Nanobody variants against ApaG

A phenylalanine on a beta strand, its ring available to a partner, is the most distinctive residue of this site on the bacterial protein ApaG. The rest of the site is made up of strands and loops that mix hydrophobic, polar and charged side chains.

Target sequence: MPQSEATTRGVRVHVSSEYSPAHSEPSRREWFFLYTVTIGNEGDRTVQLLQRHWVITDATGHIEEVRGPGVVGQQPVLRPGESFEYTSGCPLKTPFGSMHGSYQMLLDGGELFEAEIASFALSEPSTEH

Starting nanobody: EVQVVESGGGLVQPGGSLRLSCAASGFSPRVILIQVGWYRQAPGNQHERVAIISRRGATQYPDSVKGRFTISRDNAKNTGYLQMNSLKSEDTAVYYCATQLVLLGKKDETYWGQGTQVTVSS

The predicted pose of the binder on its target:
């Protein structure tokens, strides 16, 4: 199962991805992937997720960028030791690709920083036979 | 067309319990219910999130309801639930279910129900 993890200034971002056959239709060049993100505050200051940035690359090398406020309609506030988990989906026109990006985080006191989302794969599992 | 329907609201005395249900329906192919959230709004206030549950079952609650409310979901039925215990007058509000759904070829969309009234009063 493809995974990634990075920690930036105490903010740990773990992602795992899975192929969704029930929501894919390869005969129509439609591959759908779910990804689950866990964001943990391992630092000693409260942070709030304000914005997301995703960079999505398909198997042809085509790149799509997604930017927006929050995640799944939320801008979670994480006190030290707290975490937030969500799942979302990514459609591709190819059976594999990758994602990476960042979250804009607001520290208590007003400082902004970018928490890294390390690159992870999106892949249809049968390609390994 | 997606339909989101809440049920289970009503009048209850302080200290009582209610169980709310949130059913999502209305798509072909089948909908993936990736997040269920419960929100409430008392007159004159903004929406307050009172519970969310992820597809894998992770939950979040604000301090105002933690330990009293429990969110759950039944993925086979595309249904979410909110068990509300030890209700207080401050919990009086219209409760809305918000579902995050994913369809092939579309970005995540949030679908809201019409709301169900919960009144906690002697």
């Amino acid at each position: 199962m493809p995974q990634s993890e990075a920690t930036t200034r105490g903010v740990r971002v773990h992602v795992s991805s899975e192929y969704s056959p029930a929501h894919s239709e390869p005969s129509r060049r439609e591959w759908f992937f779910l990804y689950t993100v866990t964001i943990g505050n391992e630092g000693d200051r409260t942070v709030q997720l304000l914005q997301r940035h995703w960079v999505i690359t398909d198997a042809t090398g085509h790149i799509e960028e997604v930017r927006g406020p929050g995640v799944v309609g939320q801008q979670p506030v994480l006190r030290p030791g707290e975490s937030f988990e969500y799942t979302s989906g990514c459609p591709l026109k190819t059976p594999f690709g990758s994602m990476h990006g960042s979250y804009q985080m607001l520290l208590d006191g007003g400082e902004l920083f970018e928490a890294e989302i390390a690159s992870f794969a999106l892949s249809e599992p049968s390609t390994e036979h | 067309e997606v339909q989101v329907v809440e049920s289970g609201g009503g009048l209850v005395q302080p200290g009582g319990s209610l169980r709310l249900s949130c059913a999502a329906s209305g798509f072909s192919p089948r909908v993936i219910l990736i997040q269920v959230g419960w929100y409430r709004q008392a007159p004159g206030n903004q929406h307050e999130r009172v519970a969310i549950i992820s597809r894998r079952g992770a939950t979040q609650y604000p301090d105002s309801v933690k330990g009293r409310f429990t969110i759950s979901r039944d993925n086979a039925k595309n249904t979410g639930y909110l068990q509300m215990n030890s209700l207080k007058s401050e919990d009086t509000a219209v409760y809305y279910c918000a579902t995050q759904l994913v369809l092939l070829g579309k970005k995540d969309e949030t679908y809201w129900g019409q709301g169900t009234q919960v009144t906690v009063s002697s």

Nothing was measured at the bench: the structures were computed, and so was the ranking of each variant against the running best. Residues are numbered sequentially along each chain, without an antibody numbering scheme.

1. Predicted affinity after replacing Val102 with Leu in CDR3 stood far above that of the starting design. The start had no reliable docking, whereas Leu102 lay against the target's Phe32 and Ser88. The longer aliphatic side chain probably reached the ring well enough to anchor the loop, and Leu102 was carried forward.

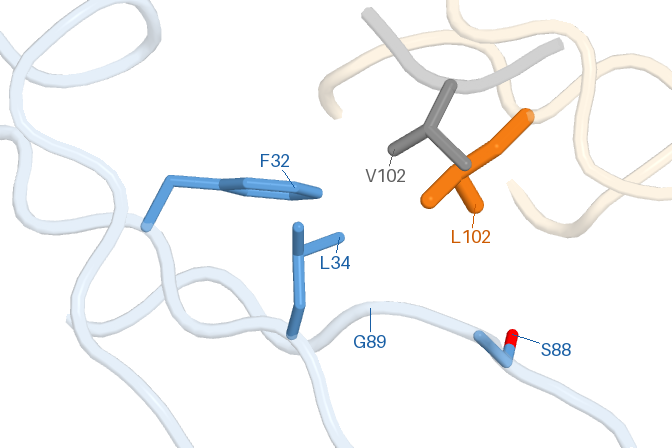
Val102 to Leu, with the old side chain gray, the new one orange, and target Phe32, Leu34, Ser88 and Gly89 blue. The close-ups each come from a single predicted structure, whose polar contacts are dashed; only those that persist from model to model count as bonds in the text.

2. With Arg56 to Lys in CDR2, the modelled complex seemed about as tightly bound. Lysine kept the salt bridge to target Glu18 and the packing against target Thr36, but lost the hydrogen bond to that threonine. The bond apparently counted for little, and Arg56 stayed.

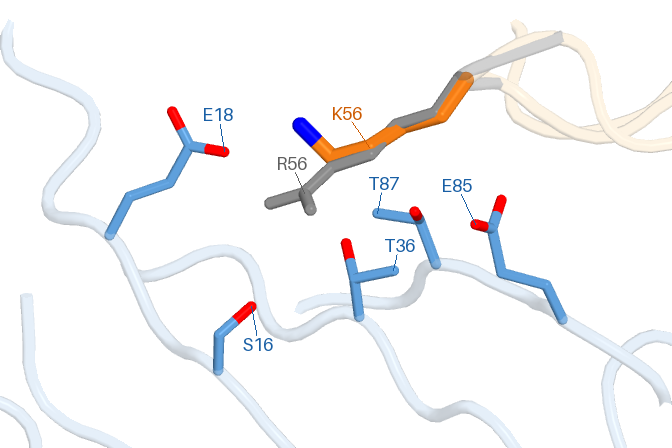
Arg56 to Lys, with target Ser16, Glu18, Thr36, Glu85 and Thr87.

3. Relative to the running best, Ile52 to Val in CDR2 made the nanobody a far poorer predicted binder. Isoleucine had rested on target Phe84; valine only grazed target Gln74, which also lost its hydrogen bond from the binder's Tyr39. Removing one carbon seems to have loosened the surrounding patch, so Ile52 was retained.

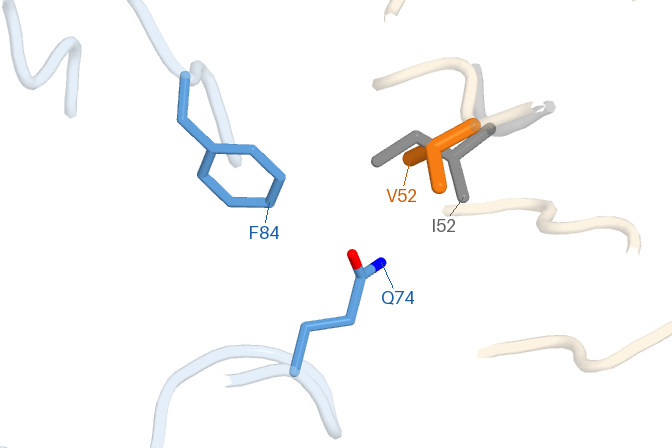
Ile52 to Val, with target Gln74 and Phe84.

4. Computed affinity after Arg55 to Leu in CDR2, together with Asp108 to His in CDR3, stood above that of the running best. Leu55 covered target Thr87 as arginine had, while His108 packed against target Val72, which aspartate had scarcely reached. A ring plausibly suits valine better than a carboxylate does, but neither replacement was tested alone. Both were kept.

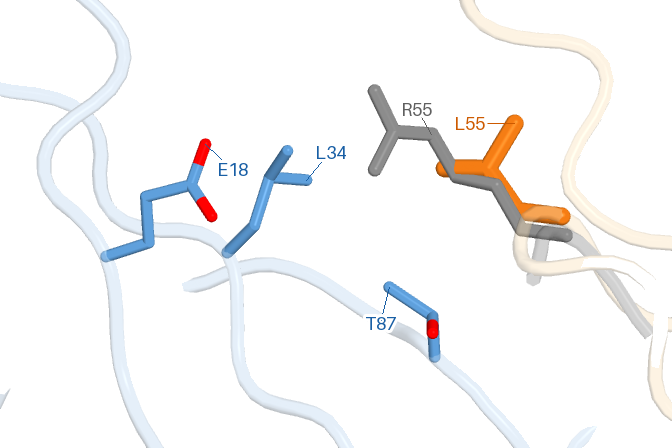
Arg55 to Leu, with target Glu18, Leu34 and Thr87.

5. With Ser54 to Arg and Ala58 to Tyr, both in CDR2, the predicted complex seemed far more loosely bound. Ser54 had hydrogen-bonded to target Glu85 and Ala58 had sat against it, but the variant could not be placed reliably. Crowding by one or both large side chains is a likely reason. The pair was dropped.

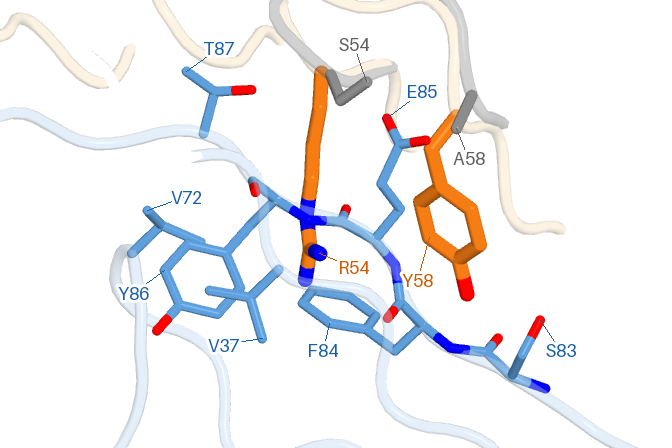
Ser54 to Arg and Ala58 to Tyr, laid onto the earlier design's pose, with target residues including Phe84, Glu85 and Tyr86.

6. Leu104 to Val in CDR3 gave a predicted binder roughly equivalent to the running best. Leucine had made no consistent contact, while valine met the target's His23 and Phe32. The added packing brought no evident advantage, and Leu104 remained.

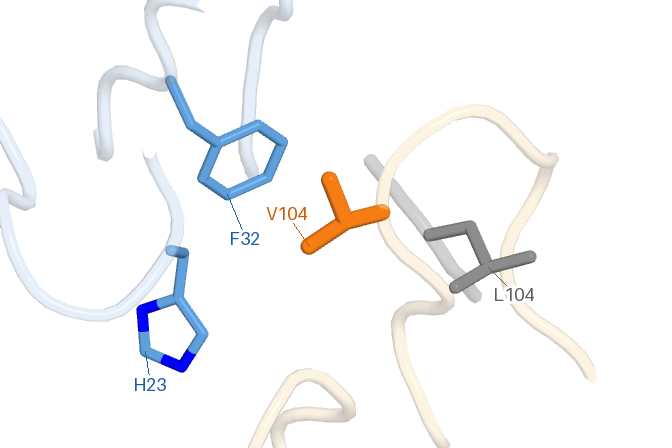
Leu104 to Val, with target His23 and Phe32.

7. Expected affinity after His108 to Gly in CDR3 fell below that of the running best. Histidine had leaned on target Val72, and glycine held no lasting contact. Lost packing, perhaps with a more mobile backbone, would account for the decline. His108 stayed.

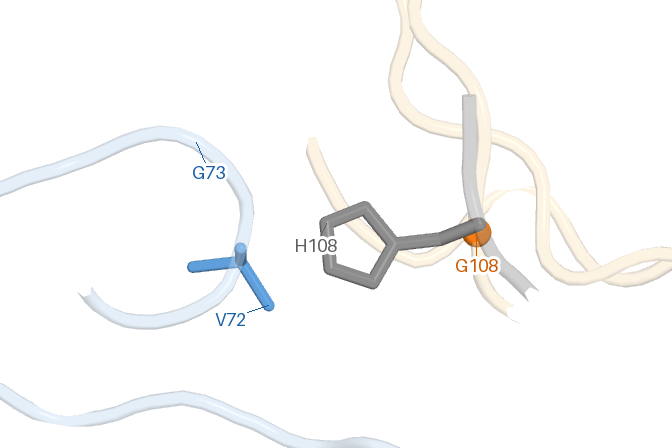
His108 to Gly, with target Val72 and Gly73.

8. With Lys106 to Gly in CDR3, the modelled complex seemed more tightly bound. Lysine had not engaged the target consistently, and glycine just brushed its Phe32, Gly89 and Pro91. Such light contacts hardly explain the gain, though glycine may have let the loop turn more comfortably. Gly106 was carried forward.

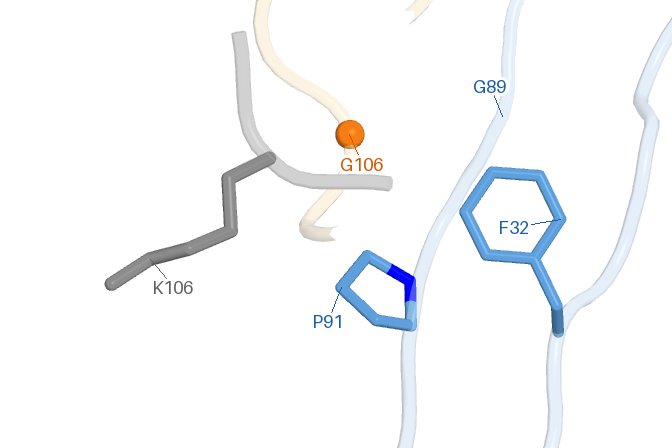
Lys106 to Gly, with target Phe32, Gly89 and Pro91.

9. Relative to the running best, Arg30 to Ser in CDR1 left the nanobody an equivalent binder in the prediction. Serine kept the hydrogen bond from its own backbone to target His23, but lost a bond to that residue's backbone and a salt bridge to target Glu25. Meanwhile the binder's Leu104 gained packing on His23. Either that compensated or the lost polar contacts were worth little; Arg30 was retained.

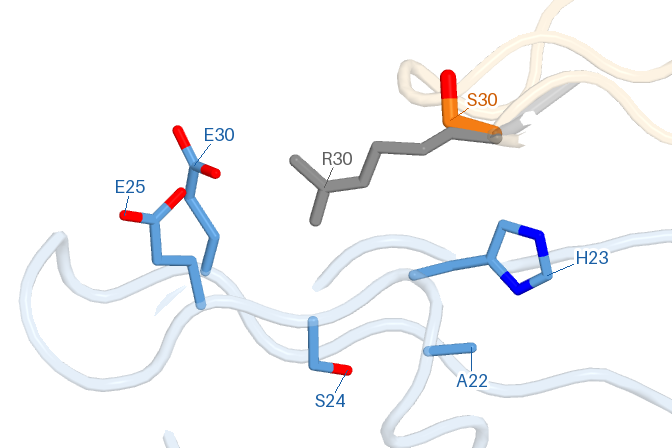
Arg30 to Ser, with target residues including His23, Glu25 and Glu30.

10. Predicted affinity after Gly105 to Thr in CDR3 rose above that of the running best. Glycine had skimmed target Phe32 and Pro91, and threonine skimmed only the proline, but the binder's neighbouring Leu104 now settled against target His23 and Phe32. The benefit was perhaps indirect, through a less flexible loop. Thr105 joined the running best.

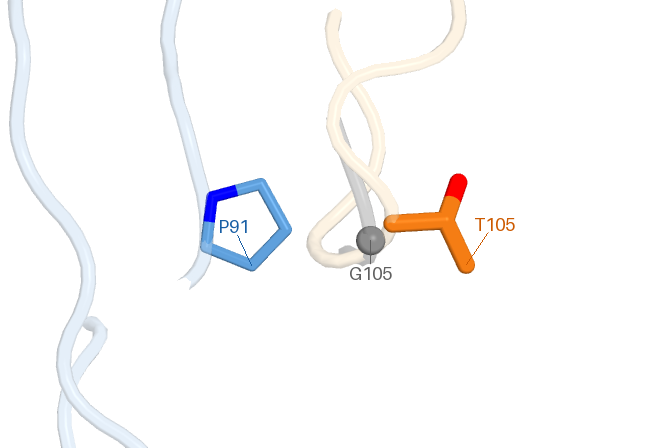
Gly105 to Thr, with target Pro91.

11. With Thr105 to Ser, the computed complex seemed just as tightly bound. Both residues made only glancing contact with target Pro91. Threonine's methyl group therefore looked dispensable, consistent with either side chain restraining the backbone more than glycine. Thr105 stayed.

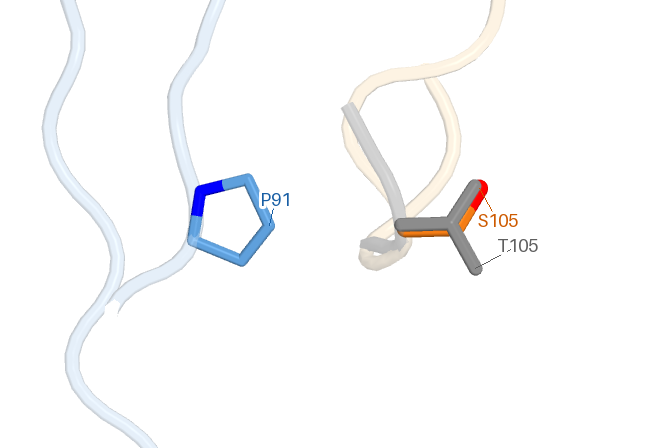
Thr105 to Ser, with target Pro91.

12. Leu104 to Thr in CDR3 made a predicted binder on a par with the running best. Leucine's packing against target His23 and Phe32 gave way to faint contact with Phe32 and Pro91, while the binder's Ile32 picked up target Leu34. With leucine, valine and threonine all tolerated, close packing at this position appeared optional. Leu104 was kept.

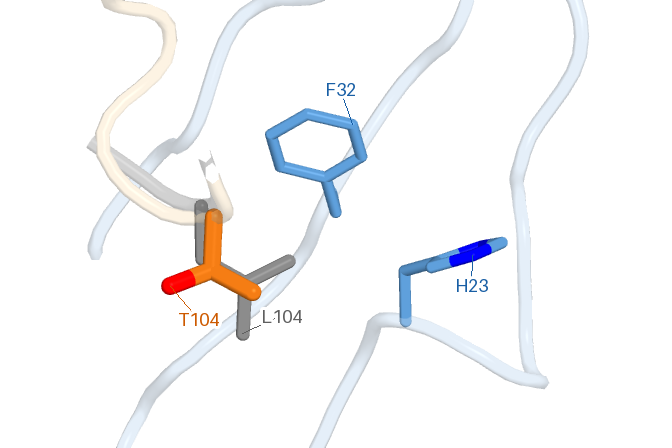
Leu104 to Thr, with target His23 and Phe32.

13. Modelled affinity after Arg56 to His in CDR2 stood level with that of the running best. Arginine, in this background, simply lay against target Thr36; histidine did the same and hydrogen-bonded to target Thr36 and Thr87. The binder's Ile32 also gained packing on target Leu34, and its Gln35 a hydrogen bond to target Gln74. The new bonds may only have repaid the cost of displacing water, and Arg56 remained.

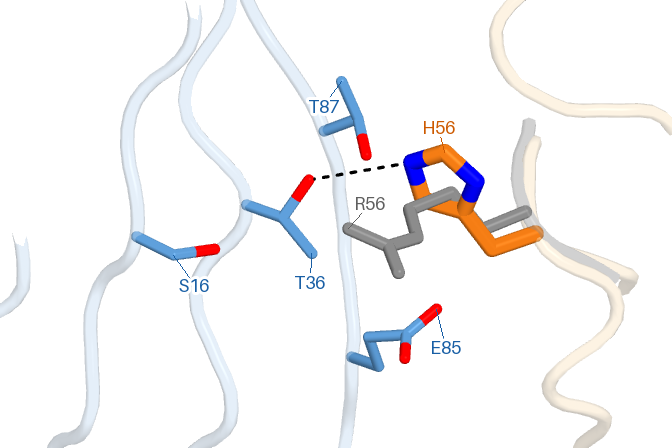
Arg56 to His, with target Ser16, Thr36, Glu85 and Thr87.

14. With Gln35 to Tyr in CDR1, the predicted complex seemed far more loosely bound. Glutamine had packed against target Val72 and hydrogen-bonded to its backbone. Tyrosine contacted target Val72 and Gln74 but lacked that bond, and the binder's Ile52 lost its contact with Gln74. The ring was probably too bulky for a closely fitted polar position, so Gln35 stayed.

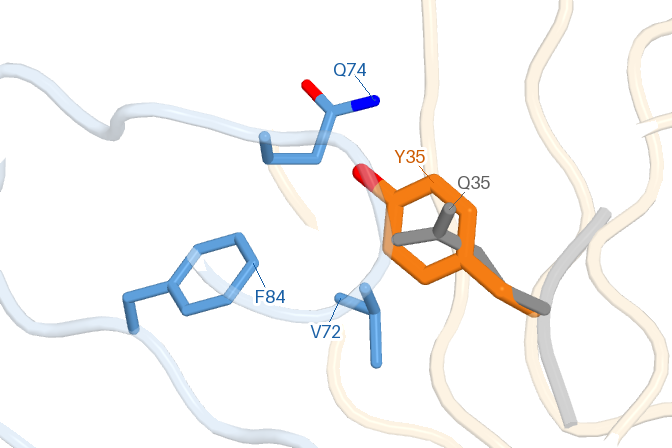
Gln35 to Tyr, with target Val72, Gln74 and Phe84.

15. Relative to the running best, Leu55 to Ser in CDR2 made the nanobody a poorer predicted binder. Leucine had covered target Thr87, which serine hardly reached. Since arginine had also packed there, the position seemed to need enough aliphatic length to meet the threonine. Leu55 was retained.

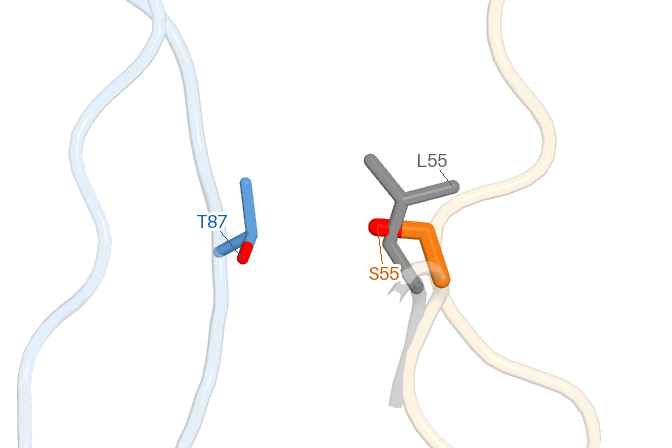
Leu55 to Ser, with target Thr87.

16. Computed affinity after Gln35 to Tyr in CDR1, combined with Gln100 to Met in CDR3, stood below that of the running best. Tyr35 gave up glutamine's hold on target Val72 for packing and a hydrogen bond with target Gln74, while Met100 rested on Val72 as Gln100 had. The loss was smaller than with Tyr35 alone, suggesting that methionine partly offset it, although Met100 was never tried by itself. Neither replacement was kept.

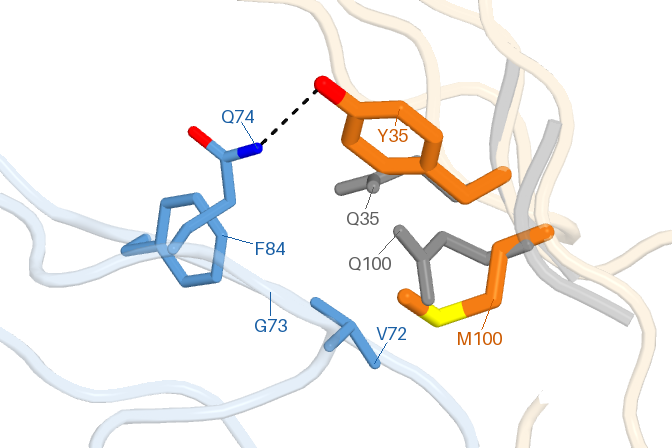
Gln35 to Tyr and Gln100 to Met, with target Val72, Gly73, Gln74 and Phe84.

The best design overall was that of round 10, carrying Leu55, Leu102, Thr105, Gly106 and His108. Its predicted binding ranked far above that of the start, and its interface was modelled with confidence.

Final nanobody: EVQVVESGGGLVQPGGSLRLSCAASGFSPRVILIQVGWYRQAPGNQHERVAIISLRGATQYPDSVKGRFTISRDNAKNTGYLQMNSLKSEDTAVYYCATQLLLLTGKHETYWGQGTQVTVSS

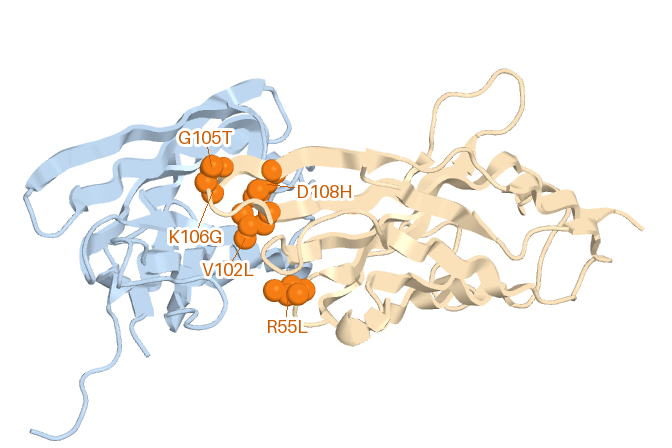
The whole final complex, with the target pale blue, the binder pale orange, and side chains that differ from the start as orange spheres.

Taken together, the predictions favored nonpolar packing supported by a few well-placed hydrogen bonds. In CDR3, that meant leucine at 102 against target Phe32, Ser88 and Gly89, and histidine at 108, which in the final model lay on target Val72 and hydrogen-bonded to Ser88. Between them, threonine or serine at 105 and glycine at 106 were preferred, probably for the shape they gave the loop. In CDR2, the favored side chains were isoleucine at 52 against target Gln74 and Phe84, and leucine at 55 over target Thr87, with the small Ser54 and Ala58 beside target Glu85. In CDR1, glutamine at 35 supplied a hydrogen bond to the backbone of target Val72.

The framework also took part, with Tyr39 and Arg49 bonding to target Gln74 and Asp63 pairing with target Arg79, though none of these was varied. Binder positions 30, 56 and 104 tolerated the replacements tried, even when contacts came or went. The changes to avoid, according to the predictions, were shrinking the side chains at 52, 55, 102 or 108, putting tyrosine at 35, and enlarging 54 and 58 together.